Q: What chemical problem does this site on a zeta toxin family protein from Enterobacterales pose?

A: It combines a strand, whose backbone offers hydrogen bonds, with greasy and charged side chains on neighboring helices. A binder must cover the greasy parts without stranding polar groups. All structures and binding outcomes here are computational predictions, not measurements.

Q: The target sequence is: MDNSLLEPLGLEVKDAVKDILFKHVTDGKTNDLPPDVIFMAGSPAAGKTELLNRLIEQHELTDFVRIDADDFRWWFPYYNEENSVFFQKPASKMVDYIYKQSLKNNFQIIMDSTFSSKGIAEQNFDAAFKAGYTVFLNYVYLDPVTAWEYAQTRRTYRGH

The starting minibinder is: MKIFRFEYESKRKKRIINVFGIAIWSEDDEEEAKEAIEKFFSKFFDDEEDFERFLREFEEFLRQ

Structure prediction before any mutation:
């Protein structure tokens, strides 16, 4: 596939599969409760996804629709980790669609991939408020004990 | 692991933000954590008084 065709194809595929993806991520999830949205924020090095996985297990948040651009990229034909740059815009538009559809349908939401910019974050907060959601913001600051423990694990590899 | 929690209701009442954070610090990291939290959260409050209350409660949490 010519790489110059990947973004246009991704945008076309996004429109073709968006409702199927929405049905998939909401399958079996409750939407008759007062709705909450949890946004995950923090520095890129903070271990946000690892912490989110632990929070889901500890607090039984499996009924939440998890919106994660990294998962959505695999829904695009021809996507692989080497060509991911050509799918950034299609994946971002898919995230926006799934987020807004989840709000319209009163699903509990976890936004795992937060915000390439402050403007987009404010738009997403405003959309949630307008939809009647309670907004929870988790800011992940990696504590020094946990960072030290992760560093010790890496040091047990051969050669380091 | 300790989680700092702070609940904030905007003057518009439909804007409720419950702030959750994971901040376990050593004495070496306290000021860095405070600066990161100040930078990130400064924009979520209606006025300086609410933001200063948030920061004071966060500083008290860091001392625990």
């Amino acid at each position: 596939m010519d790489n110059s065709l990947l973004e246009p194809l991704g945008l076309e595929v996004k429109d073709a599969v968006k409702d199927i993806l929405f049905k998939h991520v909401t399958d079996g999830k409750t939407n008759d409760l007062p709705p909450d949205v949890i946004f995950m924020a923090g520095s890129p090095a903070a271990g946000k996804t690892e912490l989110l996985n632990r929070l889901i297990e500890q607090h039984e948040l499996t009924d939440f629709v998890r919106i994660d651009a990294d998962d959505f990229r695999w829904w695009f034909p021809y996507y692989n980790e080497e060509n991911s740059v050509f799918f950034q815009k299609p994946a971002s538009k898919m995230v926006d669609y799934i987020y807004k559809q989840s709000l319209k349908n009163n699903f509990q939401i976890i936004m795992d991939s937060t915000f390439s910019s402050k403007g987009i974050a404010e738009q997403n907060f405003d959309a949630a408020f307008k939809a009647g959601y309670t907004v929870f913001l988790n800011y992940v600051y990696l504590d020094p004990v946990t960072a030290w423990e992760y560093a010790q694990t890496r040091r047990t590899y051969r050669g380091h | 692991m300790k989680i700092f929690r702070f609940e904030y209701e905007s003057k518009r009442k439909k804007r409720i933000i419950n702030v959750f954070g994971i901040a376990i610090w050593s004495e070496d990291d306290e000021e860095e954590a405070k600066e990161a939290i100040e930078k990130f959260f400064s924009k979520f409050f209606d006025d300086e008084e609410d933001f200063e209350r948030f920061l004071r409660e966060f500083e008290e949490f860091l001392r625990q």

How do they meet?

A: The binder's second strand pairs with target Val135, Leu137 and Tyr139, while its first helix lays aromatic rings alongside. Every edit is to the binder, and each design is compared with the working design, the best so far.

Q: What does phenylalanine 44 to valine do?

A: Binder Phe44, in the first helix, rests against target Phe125 and Leu137. The design ranks worse and has no reliable placement on the target. Valine is probably too short to span that greasy patch.

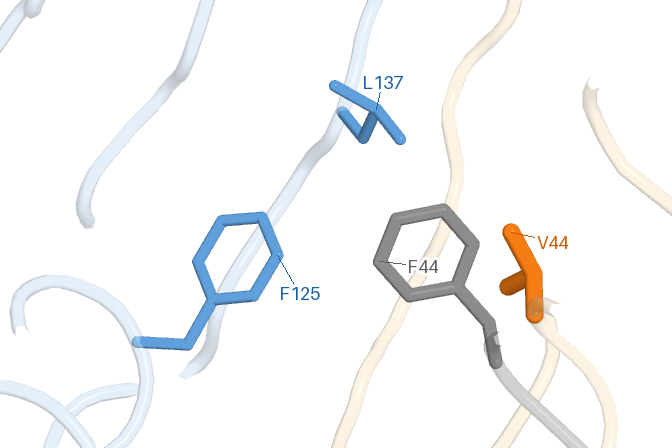
Phenylalanine 44 to valine near target Phe125 and Leu137, with the old side chain gray, the new one orange and target residues blue. Each close-up shows one of several predicted models, with close polar atoms joined by dashes; the discussion ignores those that don't recur across predictions.

Q: And isoleucine 17 to alanine, valine 19 to isoleucine, phenylalanine 40 to leucine and lysine 43 to tyrosine?

A: On the strand, Ile17 contacts target Leu137 and Val19 grazes it. In the helix, Phe40 covers target Ala41, Leu137 and Tyr139, and Lys43 meets target Lys118. The set is predicted to weaken binding, leaving the placement uncertain. Shrinking two side chains around Leu137 may be responsible, though neither edit is isolated.

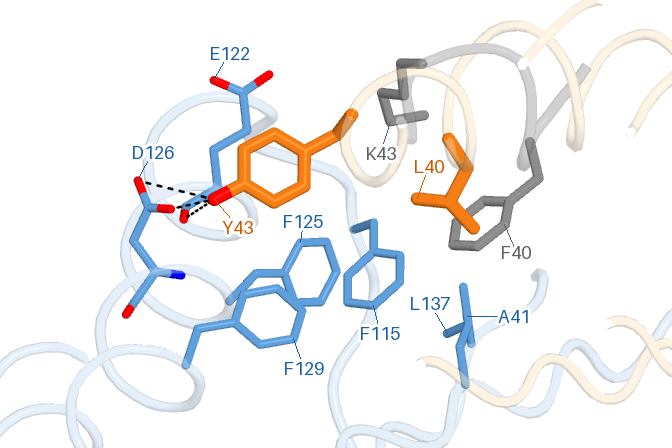
Lysine 43 to tyrosine and phenylalanine 40 to leucine, with target Ala41, Phe115, Phe125 and Leu137.

Q: What about arginine 12 to histidine, aspartate 29 to phenylalanine, glutamate 32 to aspartate and lysine 43 to leucine?

A: Loop residue Arg12 has no lasting contact, loop Asp29 and helix Glu32 skim target Tyr141, and Lys43 lies against target Lys118. This ranks far better and becomes the working design. The binder shifts, Phe29 settles against Tyr141 and Leu43 against Lys118, while His12 and Asp32 hold no contact. Added ring packing and removal of a positive charge beside Lys118 could both help.

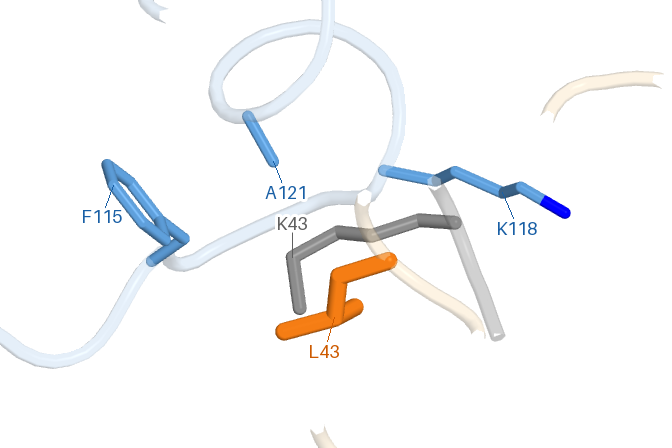
Lysine 43 to leucine, overlaid near target Phe115, Lys118 and Ala121.

Q: How about arginine 15 to glutamate, asparagine 18 to threonine, serine 26 to aspartate and phenylalanine 45 to asparagine?

A: On the strand, Arg15 leans on target Phe129 and Asn18 bonds backbone to backbone with target Leu137. Ser26 and Phe45, in loops, have no regular partner. Predicted binding is greatly diminished, with no dependable arrangement. One suspect is the charge reversal at 15, since the nearby target helix carries acidic residues.

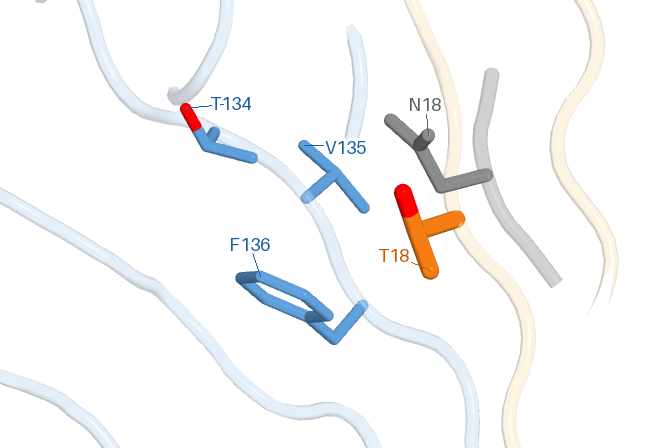
Asparagine 18 to threonine beside target Thr134, Val135 and Phe136.

Q: What comes of phenylalanine 20 to isoleucine, alanine 33 to aspartate and aspartate 46 to phenylalanine?

A: Strand residue Phe20 touches target Asn138, helix Ala33 touches target Tyr141, and loop Asp46 has no stable contact. The design ranks far worse, and its position is unresolved. Aspartate at 33 may push a charge against the tyrosine ring, but the edits cannot be separated.

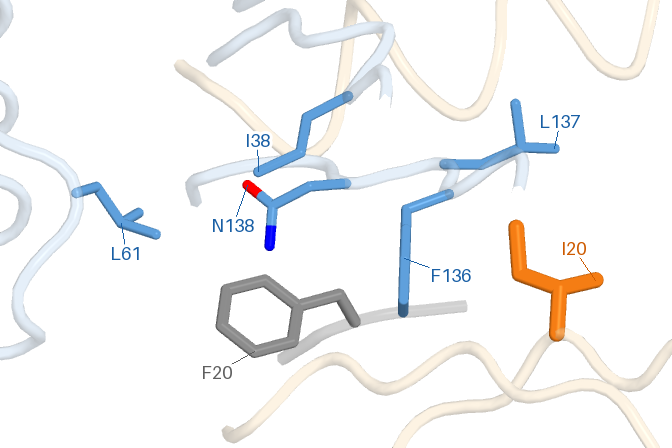
Phenylalanine 20 to isoleucine, overlaid near target Phe136, Leu137 and Asn138.

Q: And arginine 15 to leucine, isoleucine 16 to leucine and aspartate 46 to alanine?

A: Arg15 rests on target Phe129, its strand neighbor Ile16 brushes target Val135, and Asp46 is unengaged. These edits are predicted to weaken binding sharply, and no clear complex emerges. Leucine could still cover a ring, so arginine's charge or reach may matter.

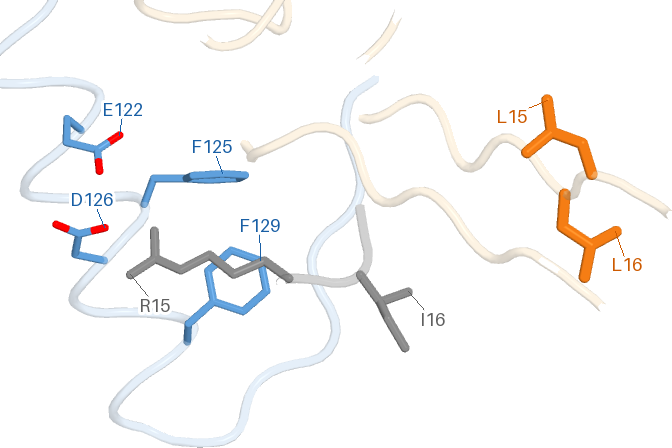
Isoleucine 16 to leucine and arginine 15 to leucine, overlaid near target Phe125, Asp126 and Phe129.

Q: What about isoleucine 3 to leucine, serine 42 to proline and leucine 43 to glutamate?

A: Ile3, in the first strand, and Ser42, in the helix, make no sustained target contact; Leu43 meets target Lys118. The result ranks far worse, without a trustworthy placement. Proline probably disrupts the helix, which obscures what glutamate does.

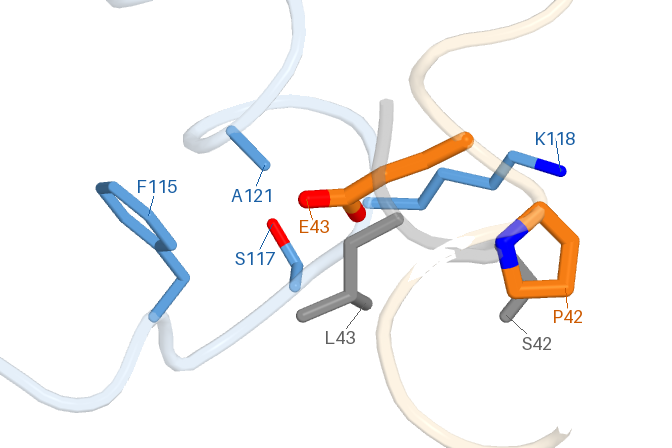
Leucine 43 to glutamate and serine 42 to proline, overlaid near target Phe115, Lys118 and Ala121.

Q: How do valine 19 to glutamine, alanine 36 to arginine and leucine 43 to phenylalanine fare?

A: Val19 now has no steady partner, helix residue Ala36 sits against target Tyr139, and Leu43 against target Lys118. A large drop in binding is predicted. Arg36 only grazes target Tyr141, and Phe43 touches target Lys118 and Glu122. The strand slips: Gln19 bonds to the backbone of target Val135 and Leu137, and Asn18 loses its bond. Arginine's bulk may force this realignment.

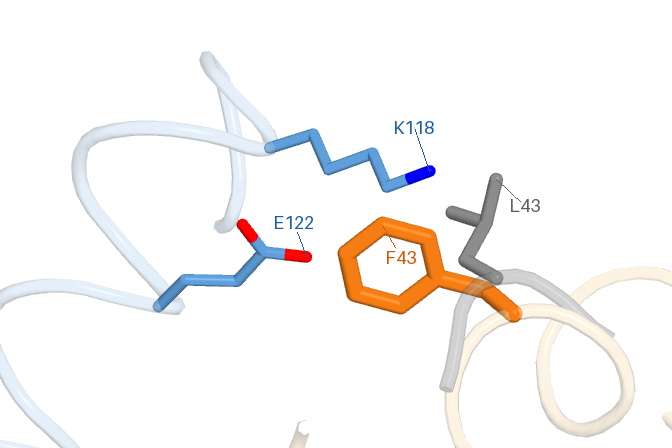
Leucine 43 to phenylalanine, overlaid near target Lys118 and Glu122.

Q: And arginine 5 to lysine, phenylalanine 41 to valine, phenylalanine 44 to histidine and phenylalanine 45 to isoleucine?

A: Arg5, in the first strand, and Phe45 lack stable target contacts. Helix residue Phe41 touches target Leu137, and Phe44 now spans target Phe115, Phe125 and Leu137. The design ranks far worse and cannot be placed with confidence. A smaller residue at 41 and a more polar ring at 44 probably erode the greasy core.

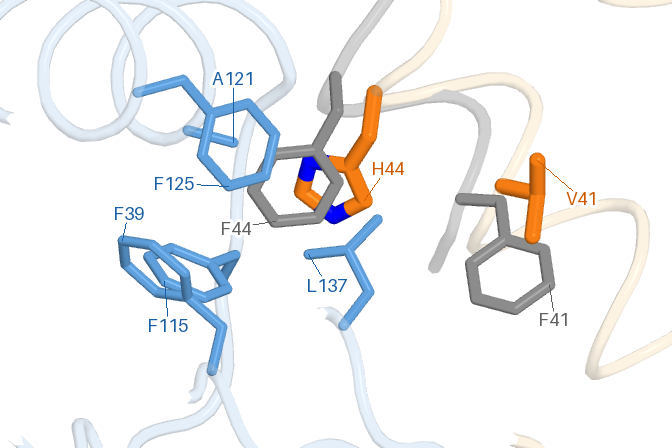
Phenylalanine 44 to histidine and phenylalanine 41 to valine, with target Phe115, Phe125 and Leu137.

Q: What about phenylalanine 44 to leucine alone?

A: Phe44 bridges those same three target residues. The edit is predicted to diminish binding greatly, leaving no well-defined complex. Taken with valine and histidine, this suggests the position needs a large, flat, nonpolar ring.

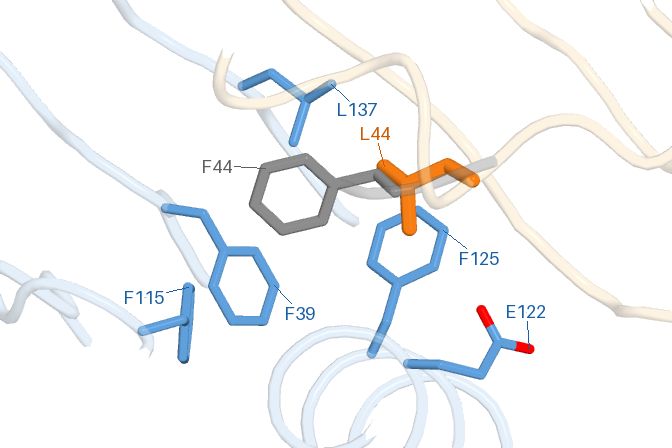
Phenylalanine 44 to leucine, overlaid near target Phe115, Phe125 and Leu137.

Q: What happens with valine 19 to glutamate, alanine 36 to valine and leucine 43 to glutamate?

A: Val19 is unengaged, Ala36 contacts target Tyr139, and Leu43 contacts target Lys118. This ranks far worse, with an uncertain placement. Valine may crowd Tyr139. Glutamate at 43 might seem a natural partner for lysine, yet both designs carrying it lose ground, though always alongside other edits.

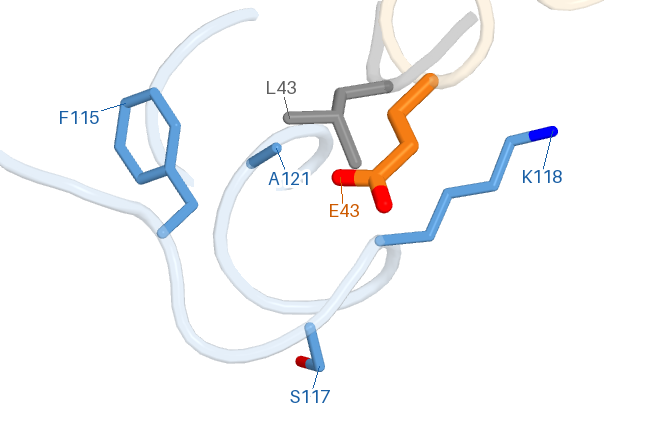
Leucine 43 to glutamate, overlaid near target Phe115, Ser117 and Lys118.

Q: And asparagine 18 to tyrosine?

A: Asn18 pairs with the backbone of target Leu137. The edit is predicted to weaken binding. Tyr18 bonds to target Val135 and Leu137 and touches target Thr134, Phe136 and Tyr157, while binder Ser10 bonds to target Asp126. But the binder shifts, so Phe40 leaves target Ala41 and Phe41 leaves Leu137. Those losses may outweigh the gains.

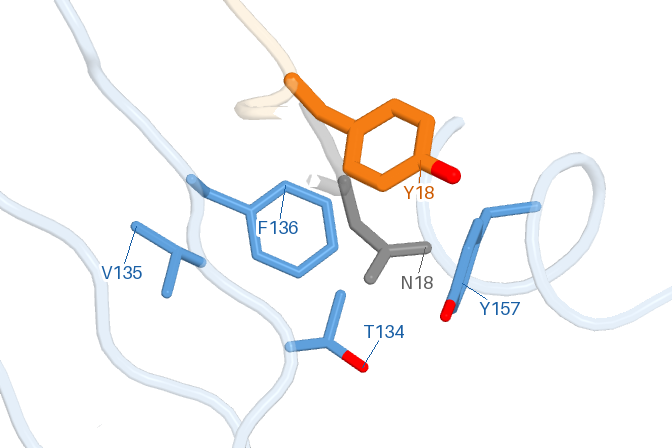
Asparagine 18 to tyrosine, with target Thr134, Val135, Phe136 and Tyr157.

Q: What about asparagine 18 to histidine, phenylalanine 20 to glutamine and glutamate 38 to arginine?

A: Asn18 bonds to target Leu137, Phe20 touches target Asn138, and helix residue Glu38 has no lasting contact. The trio is predicted to boost binding and becomes the working design. His18 pairs with target Val135 and Leu137 and rests on target Phe136. Gln20 pairs with Leu137 and target Tyr139, and hydrogen-bonds to Asn138. Arg38 stays free, and binder His12 reaches target Glu122 and Asp126.

The binder shifts, losing the same helix contacts as with Tyr18, plus Phe29's contact with target Tyr141. Fuller strand pairing and a polar partner for Asn138 plausibly compensate here.

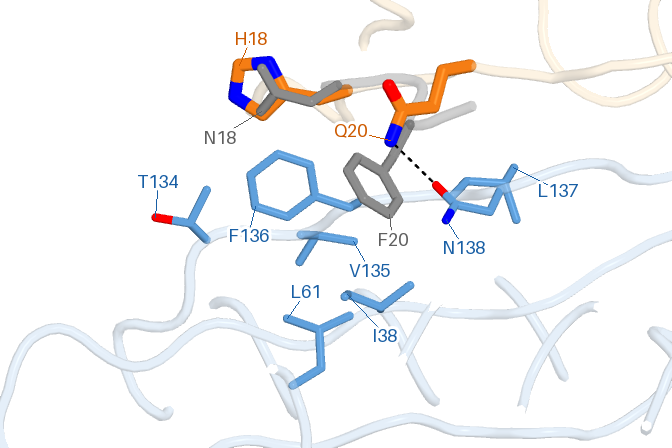
Phenylalanine 20 to glutamine and asparagine 18 to histidine, with target Val135, Phe136, Leu137 and Asn138.

Q: How about lysine 13 to glutamate, arginine 15 to serine and alanine 33 to lysine?

A: Loop residue Lys13 forms a salt bridge with target Asp126, Arg15 lies on target Phe129, and Ala33 on target Tyr141. The design ranks far worse, with no convincing placement. Glu13 would likely repel Asp126, serine has little reach, and lysine may crowd Tyr141.

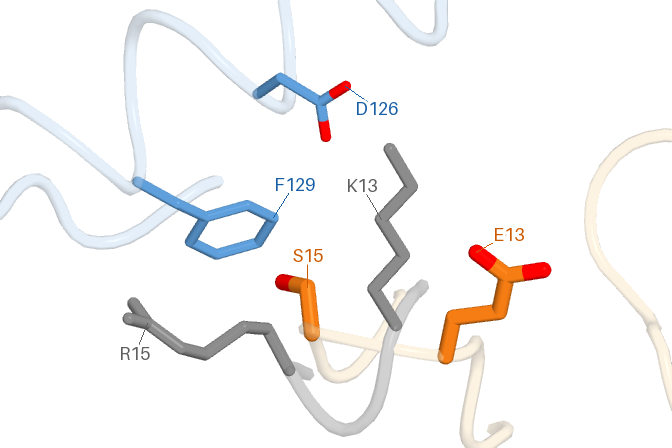
Arginine 15 to serine and lysine 13 to glutamate, overlaid near target Asp126 and Phe129.

Q: And glycine 21 to valine?

A: Gly21, in the pairing strand, only brushes target Tyr139. The edit is predicted to strengthen binding and joins the working design. Val21 also just brushes Tyr139, so its own contacts explain little. Elsewhere, binder Arg15 gains a salt bridge to target Asp126, Ile22 meets target Asn138 and Ile37 meets Tyr139, while binder Phe6 leaves Tyr139 and His12 leaves target Glu122 and Asp126. Valine favors strand geometry and may steady this segment.

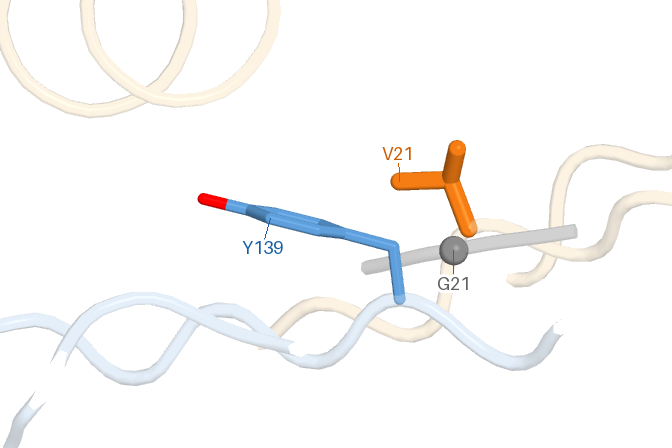
Glycine 21 to valine beside target Tyr139.

Q: What do histidine 18 to asparagine, isoleucine 22 to threonine and phenylalanine 29 to aspartate do?

A: His18 pairs with target Val135 and Leu137. Strand residue Ile22 pairs with target Tyr139 and Tyr141 and touches target Leu55 and Asn138. Phe29 now covers target Asp143, Pro144 and Val145. The combination ranks far worse. Both strand positions keep their backbone bonds, but Thr22 hydrogen-bonds to Asn138 while Gln20 stops doing so. Asp29 bonds to Tyr141 yet sits near Asp143, a likely repulsion. Binder Arg15 loses its salt bridge, and Ser26 its bond to Asp143.

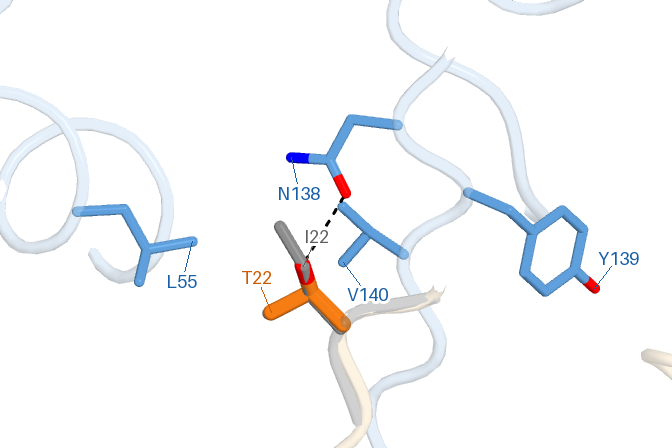
Isoleucine 22 to threonine, with target Leu55, Asn138, Tyr139 and Val140.

Q: And histidine 18 to proline?

A: His18 holds the backbone of target Val135 and Leu137 and touches target Phe136. Binding is predicted to weaken greatly. Pro18 makes no lasting contact, binder Ile17 leaves Val135, and Lys13 and Arg15 both lose target Asp126. Proline has no backbone NH to donate, so this end of the pairing probably peels away.

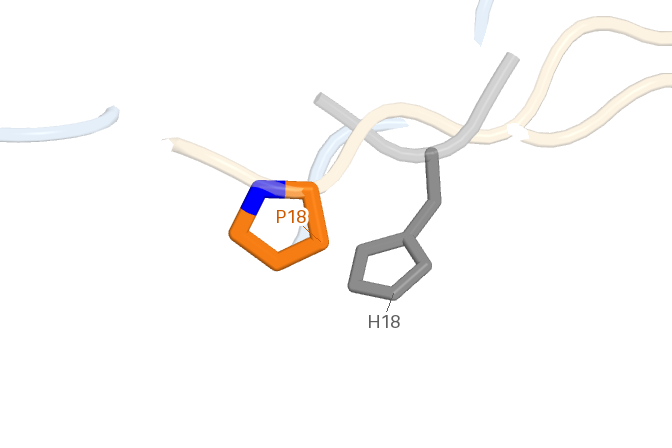
Histidine 18 to proline, shown with the old binder overlaid.

Q: Which design is best overall?

A: The working design carrying His12, His18, Gln20, Val21, Phe29, Asp32, Arg38 and Leu43. It ranks far better than the start, with a confidently predicted interface. Its sequence is: MKIFRFEYESKHKKRIIHVQVIAIWSEDFEEDAKEAIRKFFSLFFDDEEDFERFLREFEEFLRQ

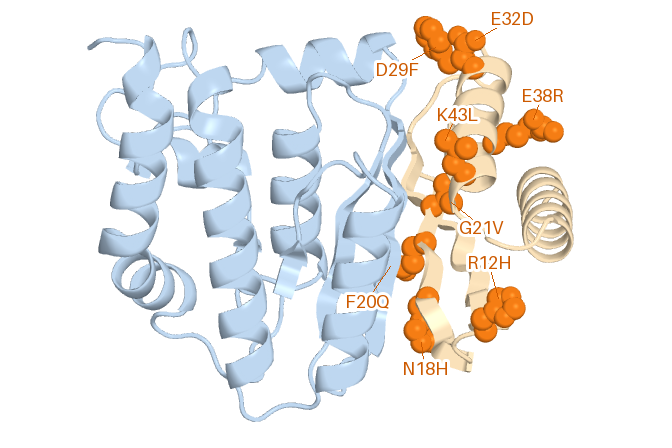
The whole final complex, with the target pale blue, the binder pale orange and side chains that differ from the start as orange spheres.

Q: What does this target want from a binder?

A: The predictions favor an unbroken strand, with binder positions 18, 20, 22 and 24 pairing along the target from Val135 to Asp143. Histidine at 18, glutamine at 20 and strand-friendly valine at 21 suit it. Beside it, binder Phe40, Phe41 and Phe44 cover the greasy patch around target Phe125, Leu137 and Tyr139, with the clearest evidence for Phe44.

Mostly from grouped edits, the predictions also favor positive residues at binder positions 13 and 15 facing target Asp126, small residues at 33 and 36 against the target's tyrosines, phenylalanine at 29 and leucine at 43. They disfavor proline in the pairing strand or helix, smaller replacements for the core rings, and acidic side chains near target Asp126 or Asp143.